# Designing a minibinder for a Flavobacterium PrcB family protein

The target is a protease complex subunit PrcB family protein from an unclassified Flavobacterium.

Target sequence: MKKLVVVFFAILSLSCSDDSLPIPAASLTITPVLIDKGLIFNANYNGTQHGEVIVNQSDWDNFRNNYWVDGITVAEANNINFNTQMILLVFDSPRTTGGYDAVINSISENNLNIMVQVAYSGNGDATQMPTRPYHFVKIPKSTKPVVFQ

Starting binder: NNFLFGDDILLTEETIEKYADYYLRYQLAKVAERRGAGGEPSEADRRRVEEAAARFRARLYEYYLAQLAAQ

Here is the predicted structure of the unmutated complex.
């Protein structure tokens, strides 16, 4: 019989740090800068709760012109340096009323990923108008994968 | 996949006017908020928001007419 490949996970410096506290993988908190937070009323866009990353001006211009077409310019949307920064987009699902919210609660960086914790909250209200909450921020540019959780 | 204008949203003239009014009030409030505590829209801001609301209203009527034609 051929020898089995033994994966030696015991190489983790297991012994002395097992005081049973959960050790978070995150090692650095990232403070985002707000671009805009609000409601989209023209939601010709992917209809699920999700996050996206924009890393260049061309993709940002395309998004603004085709999917964020309120005709109202936010000053911070024109103040992004894609040499040093990138954008995180967070969307709720489409809602049949107002009263809902989408929030980036925290952003952290570990050795593998940028971790984005998102909260979707609220209850329908009396507006009876379709809405879609969003939260857009900029952070320092990174080549690490971004995980929305 | 247009949430507001999808096949499942049946527009009427009444709902279009209601949605356009809500859009206008929302956008004015948001522009005021961006100007800081106690802020109000400038006259230029208000014109921009009113023009955007008119375009939004016009798009709702386009979808309304398209819905009628598809029946």
């Amino acid at each position: 019989m051929k020898k089995l490949v033994v994966v030696f996970f015991a190489i983790l410096s297991l012994s002395c740090s097992d005081d049973s506290l959960p050790i978070p993988a995150a090692s650095l908190t990232i403070t985002p800068v707000l671009i805009d937070k609000g409601l989209i009323f023209n939601a010709n866009y992917n209809g699920t709760q999700h996050g996206e990353v924009i890393v260049n001006q061309s993709d940002w211009d395309n998004f603004r012109n085709n999917y964020w077409v309120d005709g109202i310019t936010v000053a911070e949307a024109n103040n992004i340096n894609f040499n040093t920064q990138m954008i995180l987009l967070v969307f709720d699902s489409p809602r049949t009323t107002g009263g809902y919210d989408a929030v980036i609660n925290s952003i952290s960086e570990n050795n593998l990923n940028i971790m984005v914790q998102v909260a979707y909250s609220g209850n329908g209200d009396a507006t009876q108008m379709p809405t879609r909450p969003y939260h857009f921020v900029k952070i320092p540019k990174s080549t690490k994968p971004v995980v929305f959780q | 996949n247009n949430f507001l204008f999808g096949d499942d949203i049946l527009l009427t003239e009444e709902t279009i006017e209601k949605y356009a009014d809500y859009y206008l009030r929302y956008q004015l409030a948001k522009v005021a908020e961006r100007r800081g505590a106690g802020g109000e829209p400038s006259e230029a801001d208000r014109r921009r928001v009113e023009e955007a609301a008119a375009r939004f209203r016009a798009r709702l009527y386009e979808y309304y007419l398209a819905q009628l034609a598809a029946q």

All structures and binding outcomes here are computed predictions, not measurements.

## Round 1: D8→E + Y19→I

Binder D8 makes no steady contact. Y19, in helix 1, hydrogen-bonds to the target's Q128 backbone and packs against Q128, M129 and P130. Would these edits weaken predicted binding?

Prediction: Yes, so the starting design remains the current lead. The pose shifts, E8 grazes target N44, and I19 holds only M129. Isoleucine probably lacks the ring's reach.

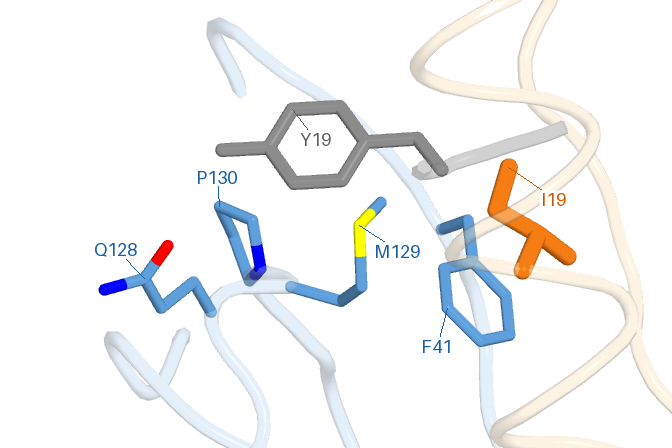
Y19→I beside target Q128, M129 and P130, with old side chains gray, new ones orange and target residues blue. The close-ups each come from a single predicted structure, whose polar contacts are dashed; the text follows the consensus of the predictions, so the two can differ.

## Round 2: N1→P + N2→P + Y19→F

In the binder's opening loop, N1 has no steady partner and N2 rests on target N44. Y19 holds target Q128 through P130. Does this variant outperform the current lead?

Prediction: No, they perform alike, and the edits are dropped. P2 forms a backbone hydrogen bond with target N44. F19 keeps the packing, suggesting that the ring matters more than the hydroxyl.

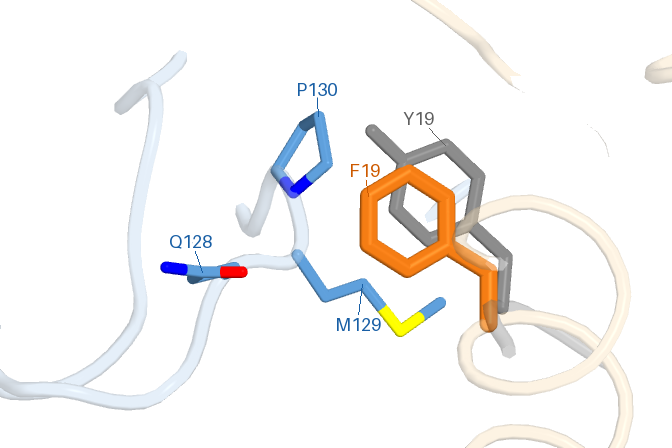
Y19→F beside target Q128, M129 and P130.

## Round 3: F3→I + Y23→V + Y26→L

Binder F3 grazes target A43. In helix 1, Y23 and Y26 pack against target F41 and hydrogen-bond to the backbones of D70 and L39, respectively. Does predicted binding match, exceed or fall short of the current lead's?

Prediction: It falls far short, and no reliable pose emerges. Smaller side chains may leave target F41 poorly covered.

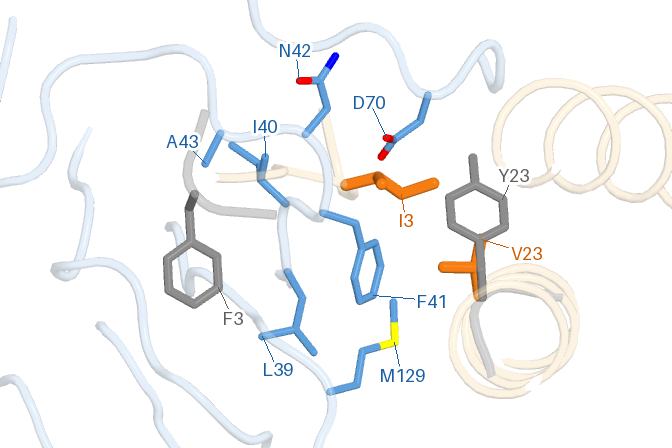
F3→I and Y23→V overlaid near target F41, A43 and D70.

## Round 4: Y26→N + Q27→R

Binder Y26 covers target L39 and F41, while Q27 lies against target I72. Would these edits make a poorer binder in the model?

Prediction: Yes. In a shifted pose, N26 only brushes target L39. R27 forms a salt bridge with target D36, but binder K30 loses its own. The traded bridge apparently cannot offset the lost packing.

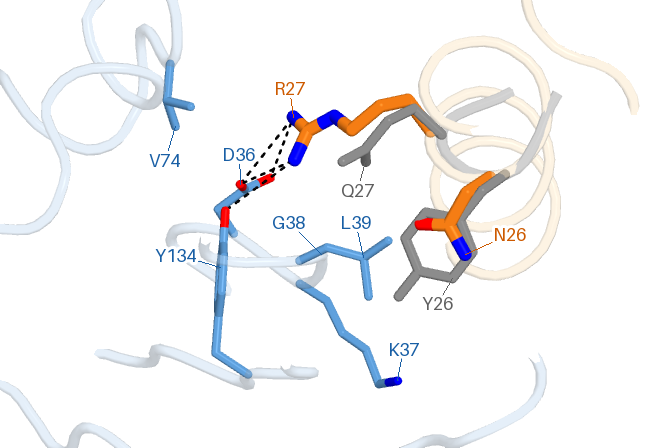
Q27→R and Y26→N near target D36 and L39.

## Round 5: N2→Q + Y26→F

Binder N2 touches target N44, and Y26 packs on target L39 and F41, hydrogen-bonding to the L39 backbone. Does this variant beat the current lead?

Prediction: No, they are about level, and the lead stands. Q2 skims target A43 and N46, while F26 packs against G38, L39 and F41. A new salt bridge from binder R59 to target D70 may compensate for the missing hydroxyl.

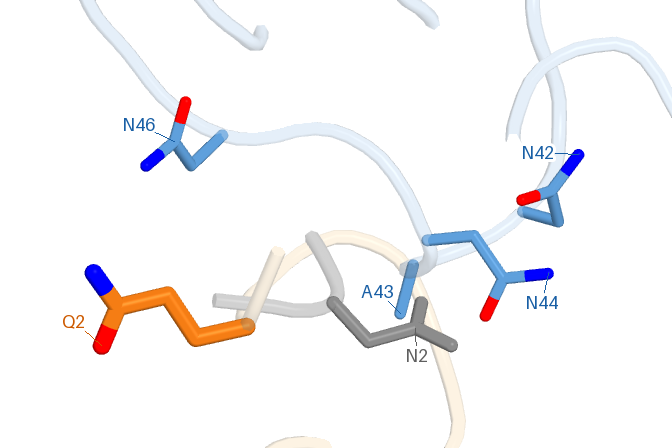
N2→Q near target A43, N44 and N46.

## Round 6: F3→L + Y23→F + Q27→H

Binder F3 brushes target A43, Y23 contacts target F41 and the D70 backbone, and Q27 meets target I72. Is predicted binding retained, improved or reduced?

Prediction: Improved, and this becomes the current lead. L3 grazes target N44 and Y45. F23 and H27 both pack against target F41 and I72, and H27 hydrogen-bonds to D70. Histidine's polar ring plausibly suits a greasy patch bordered by an acid, though no edit is isolated.

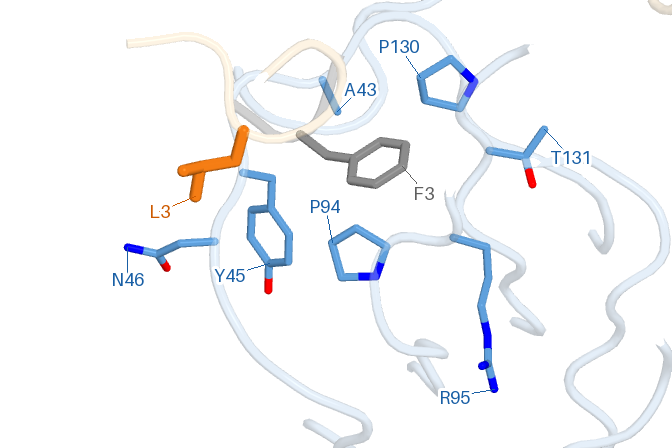
F3→L near target A43, Y45 and P94.

## Round 7: F23→L + F56→Y

Binder F23 spans target F41, D70 and I72. F56, in helix 2, lies against target F41, N42 and M129. Would these edits lower predicted affinity?

Prediction: Yes. The pose moves, L23 keeps only target F41, and Y56 loses M129. Binder H27 also leaves target F41 and I72, perhaps because leucine supports that cluster less well than a ring.

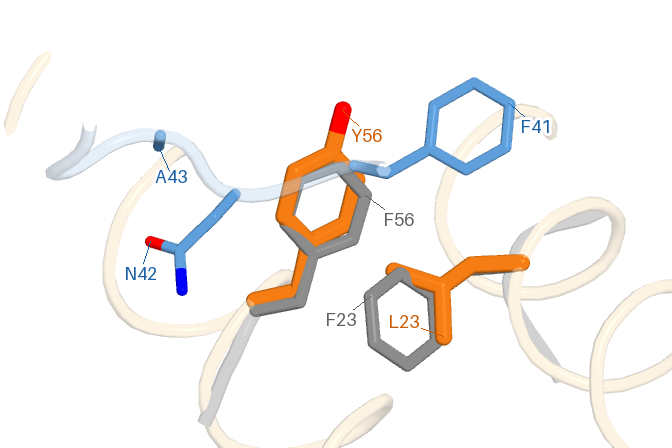
F56→Y and F23→L near target F41, N42 and A43.

## Round 8: L4→V + F23→H

Binder L4, in the opening loop, contacts target F41, A43, P94, P130 and R132. F23 covers target F41, D70 and I72. Does this variant outperform the current lead?

Prediction: No, it underperforms badly. V4 only skims target N42 and N44. H23 keeps F41 and hydrogen-bonds to D70 but misses I72, hinting that position 23 prefers a nonpolar ring.

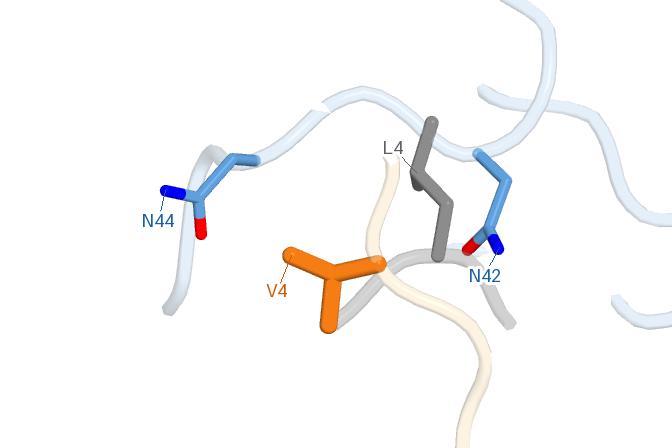
L4→V near target N42 and N44.

## Round 9: H27→F + R55→W

Binder H27 packs against target F41 and I72 and hydrogen-bonds to D70. R55, in helix 2, grazes target G71. Does predicted binding hold, rise or fall?

Prediction: It falls sharply, with no trustworthy pose. Phenylalanine cannot supply that hydrogen bond and tryptophan may crowd the target's loop, but no contacts are available to confirm either idea.

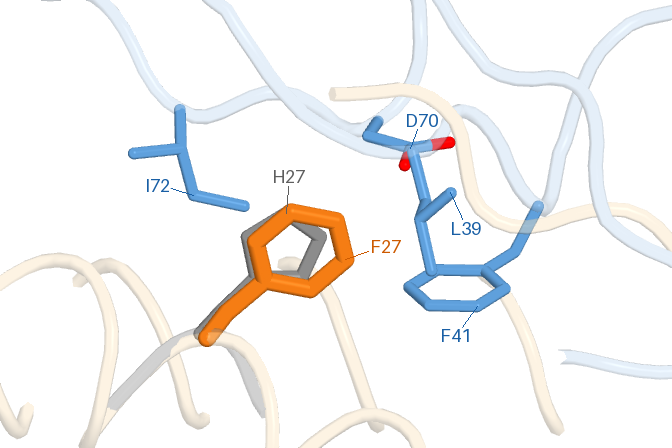
H27→F overlaid near target F41, D70 and I72.

## Round 10: L3→E + Y26→F

Binder L3 brushes target N44 and Y45, and Y26 holds target L39 and F41. Would this pair make a poorer binder in the model?

Prediction: Yes, a much poorer one. The pose shifts, E3 finds no steady partner, and F26 retains only target L39. Since round 5 tolerated F26, the new charge or the changed neighbors may be responsible.

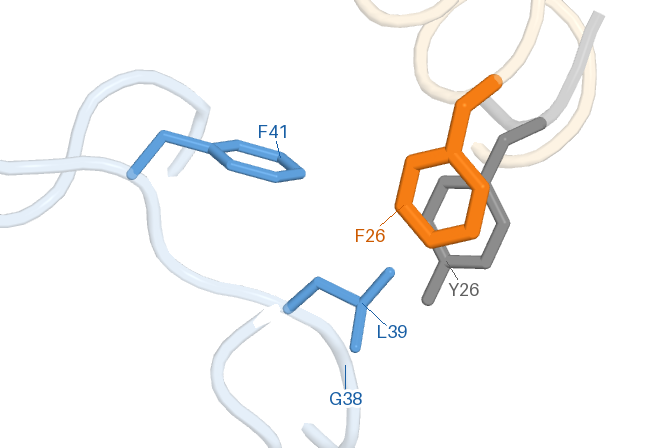
Y26→F beside target G38, L39 and F41.

## Round 11: F23→R + Y26→F + F56→Y

Binder F23, Y26 and F56 all touch target F41, and F23 also reaches D70 and I72. Does this variant surpass the current lead?

Prediction: No, it does far worse. All three keep target F41, R23 forms a salt bridge with D70, and Y56 hydrogen-bonds to the F41 backbone. However, binder positions 23, 27 and 52 all lose target I72, which probably outweighs the polar gains.

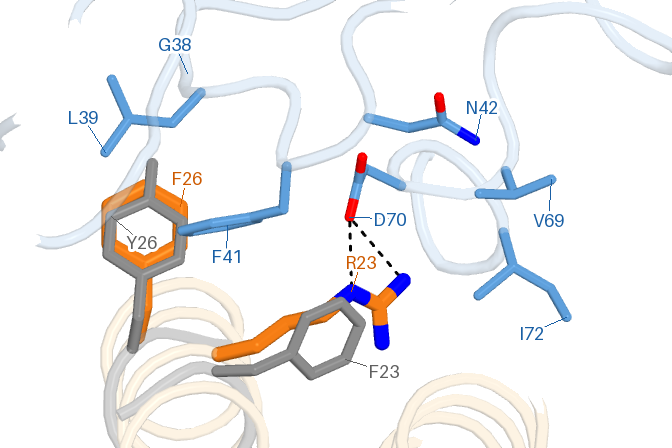
F23→R and Y26→F near target L39, F41, D70 and I72.

## Round 12: D8→E + A52→V + F56→H

Binder D8 has no steady partner. In helix 2, A52 touches target I72, while F56 meets target F41, N42 and M129. Does predicted binding match, exceed or trail the current lead's?

Prediction: It trails by a wide margin. In a shifted pose, V52 keeps target I72, but neither E8 nor H56 makes steady contact. Histidine may be too small and polar for position 56.

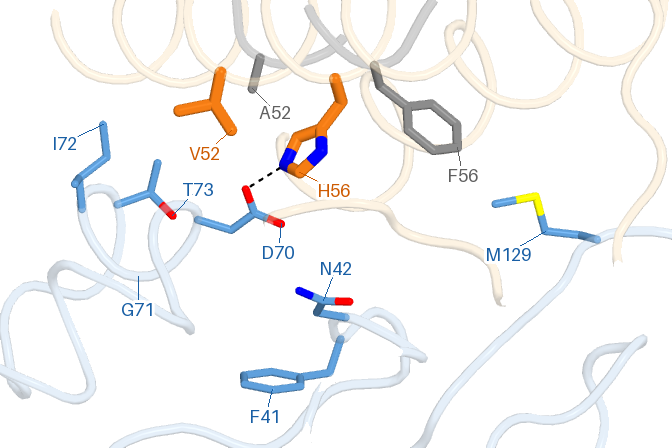
F56→H and A52→V near target F41, I72 and M129.

## Round 13: L4→W + Y19→L

Binder L4 sits among target F41, A43, P94, P130 and R132. Y19 contacts target M129 and hydrogen-bonds to the Q128 backbone. Would these edits weaken predicted binding?

Prediction: Yes, greatly. W4 keeps only target P94, and L19 packs against M129 and P130 without the hydrogen bond. Tryptophan may fit poorly, and position 19 again loses its ring.

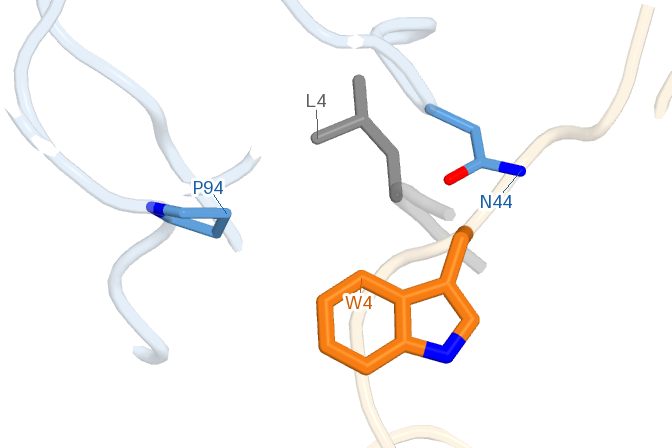
L4→W near target N44 and P94.

## Round 14: L4→N + F56→Y

Binder L4 and F56 both touch target F41, with L4 also reaching P94 and P130, and F56 reaching N42 and M129. Does this variant outperform the current lead?

Prediction: Yes, and it takes over as the current lead. Y56 keeps the same partners, while N4 has no steady contact. The pose shifts, bringing binder N2, L3 and I9 onto target N46, P94 and T96, respectively. Asparagine may let the loop settle differently, though the two edits share the credit.

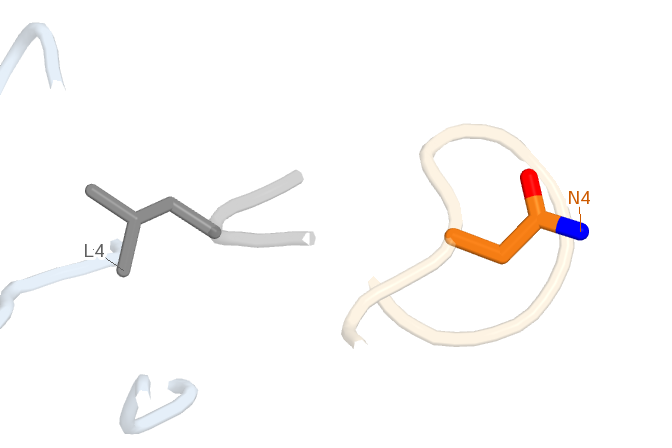
L4→N, with no target residue close enough to draw.

## Round 15: Y19→I + K30→R

Binder Y19 holds target Q128 through P130. K30, in helix 1, forms a salt bridge with target D36 and hydrogen-bonds to Y134 and the K37 backbone. Is predicted binding retained, improved or reduced?

Prediction: Reduced. The pose moves, I19 loses target Q128, R30 loses Y134, and binder F23 leaves target D70 and I72. Round 2 tolerated losing the Y134 bond, so lost packing seems the likelier cause.

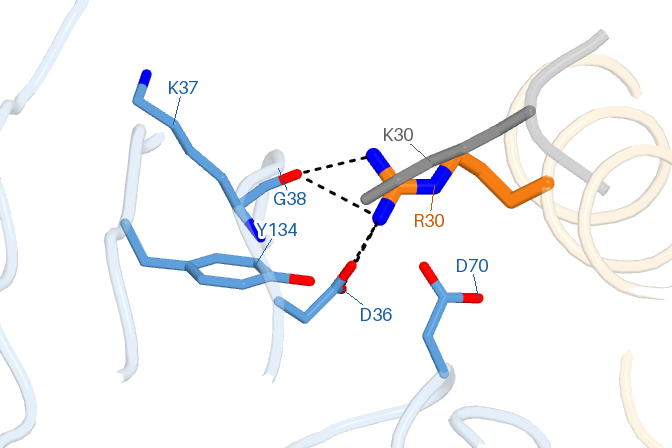
K30→R near target D36, K37 and Y134.

## Round 16: N2→P + Y19→I

Binder N2 now rests on target N46 and hydrogen-bonds to the G47 backbone. Y19 covers target Q128 through P130. Would these edits lower predicted affinity?

Prediction: Yes. In a shifted pose, P2 merely grazes target N44, I19 misses Q128, and binder L3 leaves target P94. Proline, tolerated in round 2, may not suit the rearranged loop.

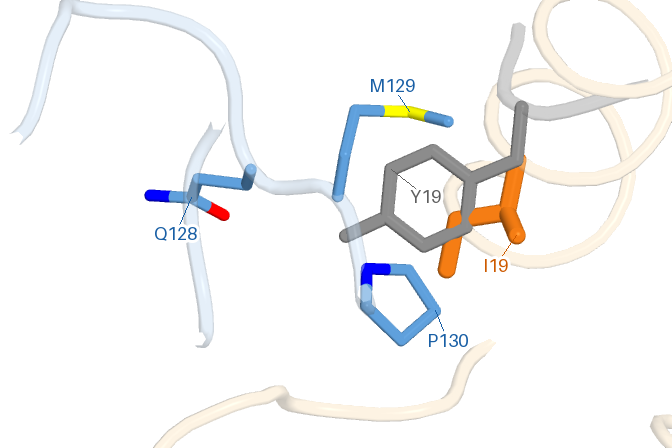
Y19→I beside target Q128, M129 and P130.

## Round 17: N2→P + D8→E

Binder N2 engages target N46 and G47, while D8 brushes target T96. Does this variant beat the current lead?

Prediction: No, it does far worse. The pose shifts and P2 has no steady contact, while E8 still brushes target T96. Binder L3 leaves target P94, and F23 leaves D70 and I72. Disturbing the loop may unsettle helix 1 too.

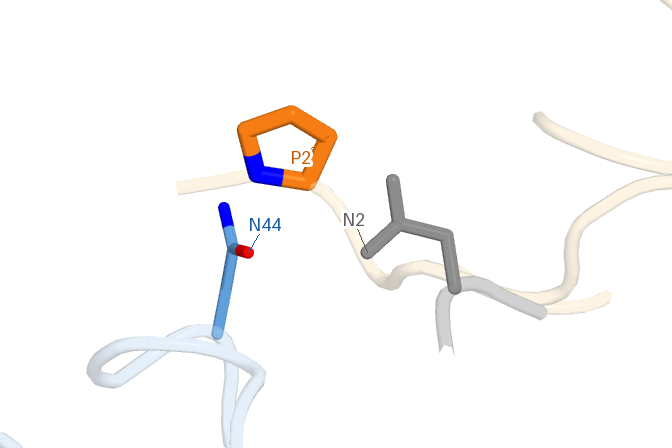
N2→P near target N44.

## Round 18: N2→P + Y19→I + K30→R

Binder N2 holds target N46 and G47, Y19 holds Q128 through P130, and K30 holds D36, K37 and Y134. Does predicted binding match, exceed or fall short of the current lead's?

Prediction: It falls far short. P2 only skims target N44, I19 loses Q128, and R30 loses Y134. As the pose shifts, binder Y22 and F23 leave target F41. The result is poorer than in rounds 15 and 16, suggesting that the costs accumulate.

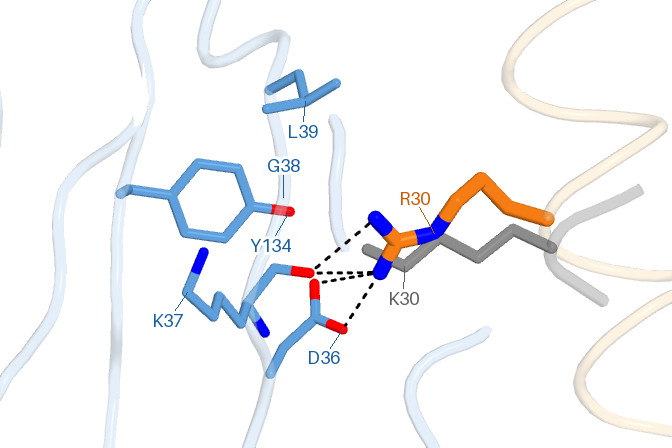
K30→R near target D36, K37 and Y134.

## The best design

The round 14 design carries F3→L + L4→N + Y23→F + Q27→H + F56→Y. It is predicted to bind far better than the starting design, with a confidently modelled interface.

Final binder: NNLNFGDDILLTEETIEKYADYFLRYHLAKVAERRGAGGEPSEADRRRVEEAAARYRARLYEYYLAQLAAQ

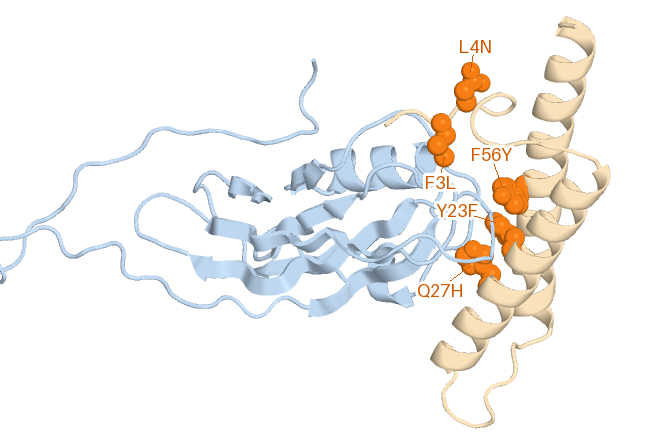
The final complex, with the target pale blue, the binder pale orange and side chains that differ from the start as orange spheres.

## What this target wants

The predictions favor aromatic rings around target F41, supplied by binder Y22, F23, Y26 and Y56. F23, H27 and A52 cover target I72, with H27 also hydrogen-bonding to D70. Position 19 favors tyrosine or phenylalanine against target Q128 through P130. At the edge, positively charged binder K30 and R34 pair with target D36.

In the opening loop, the favored arrangement has binder N2 at target N46 and G47, L3 against Y45 and P94, and I9 on T96. Position 4 need not touch the target.

Because edits came in groups, the cautions are inferences. The predictions disfavor non-aromatic residues at binder positions 19, 23 and 26, histidine at 23 or 56, and proline at 2 once the loop has rearranged. Above all, they discourage trading packing on target F41 and I72 for new polar contacts.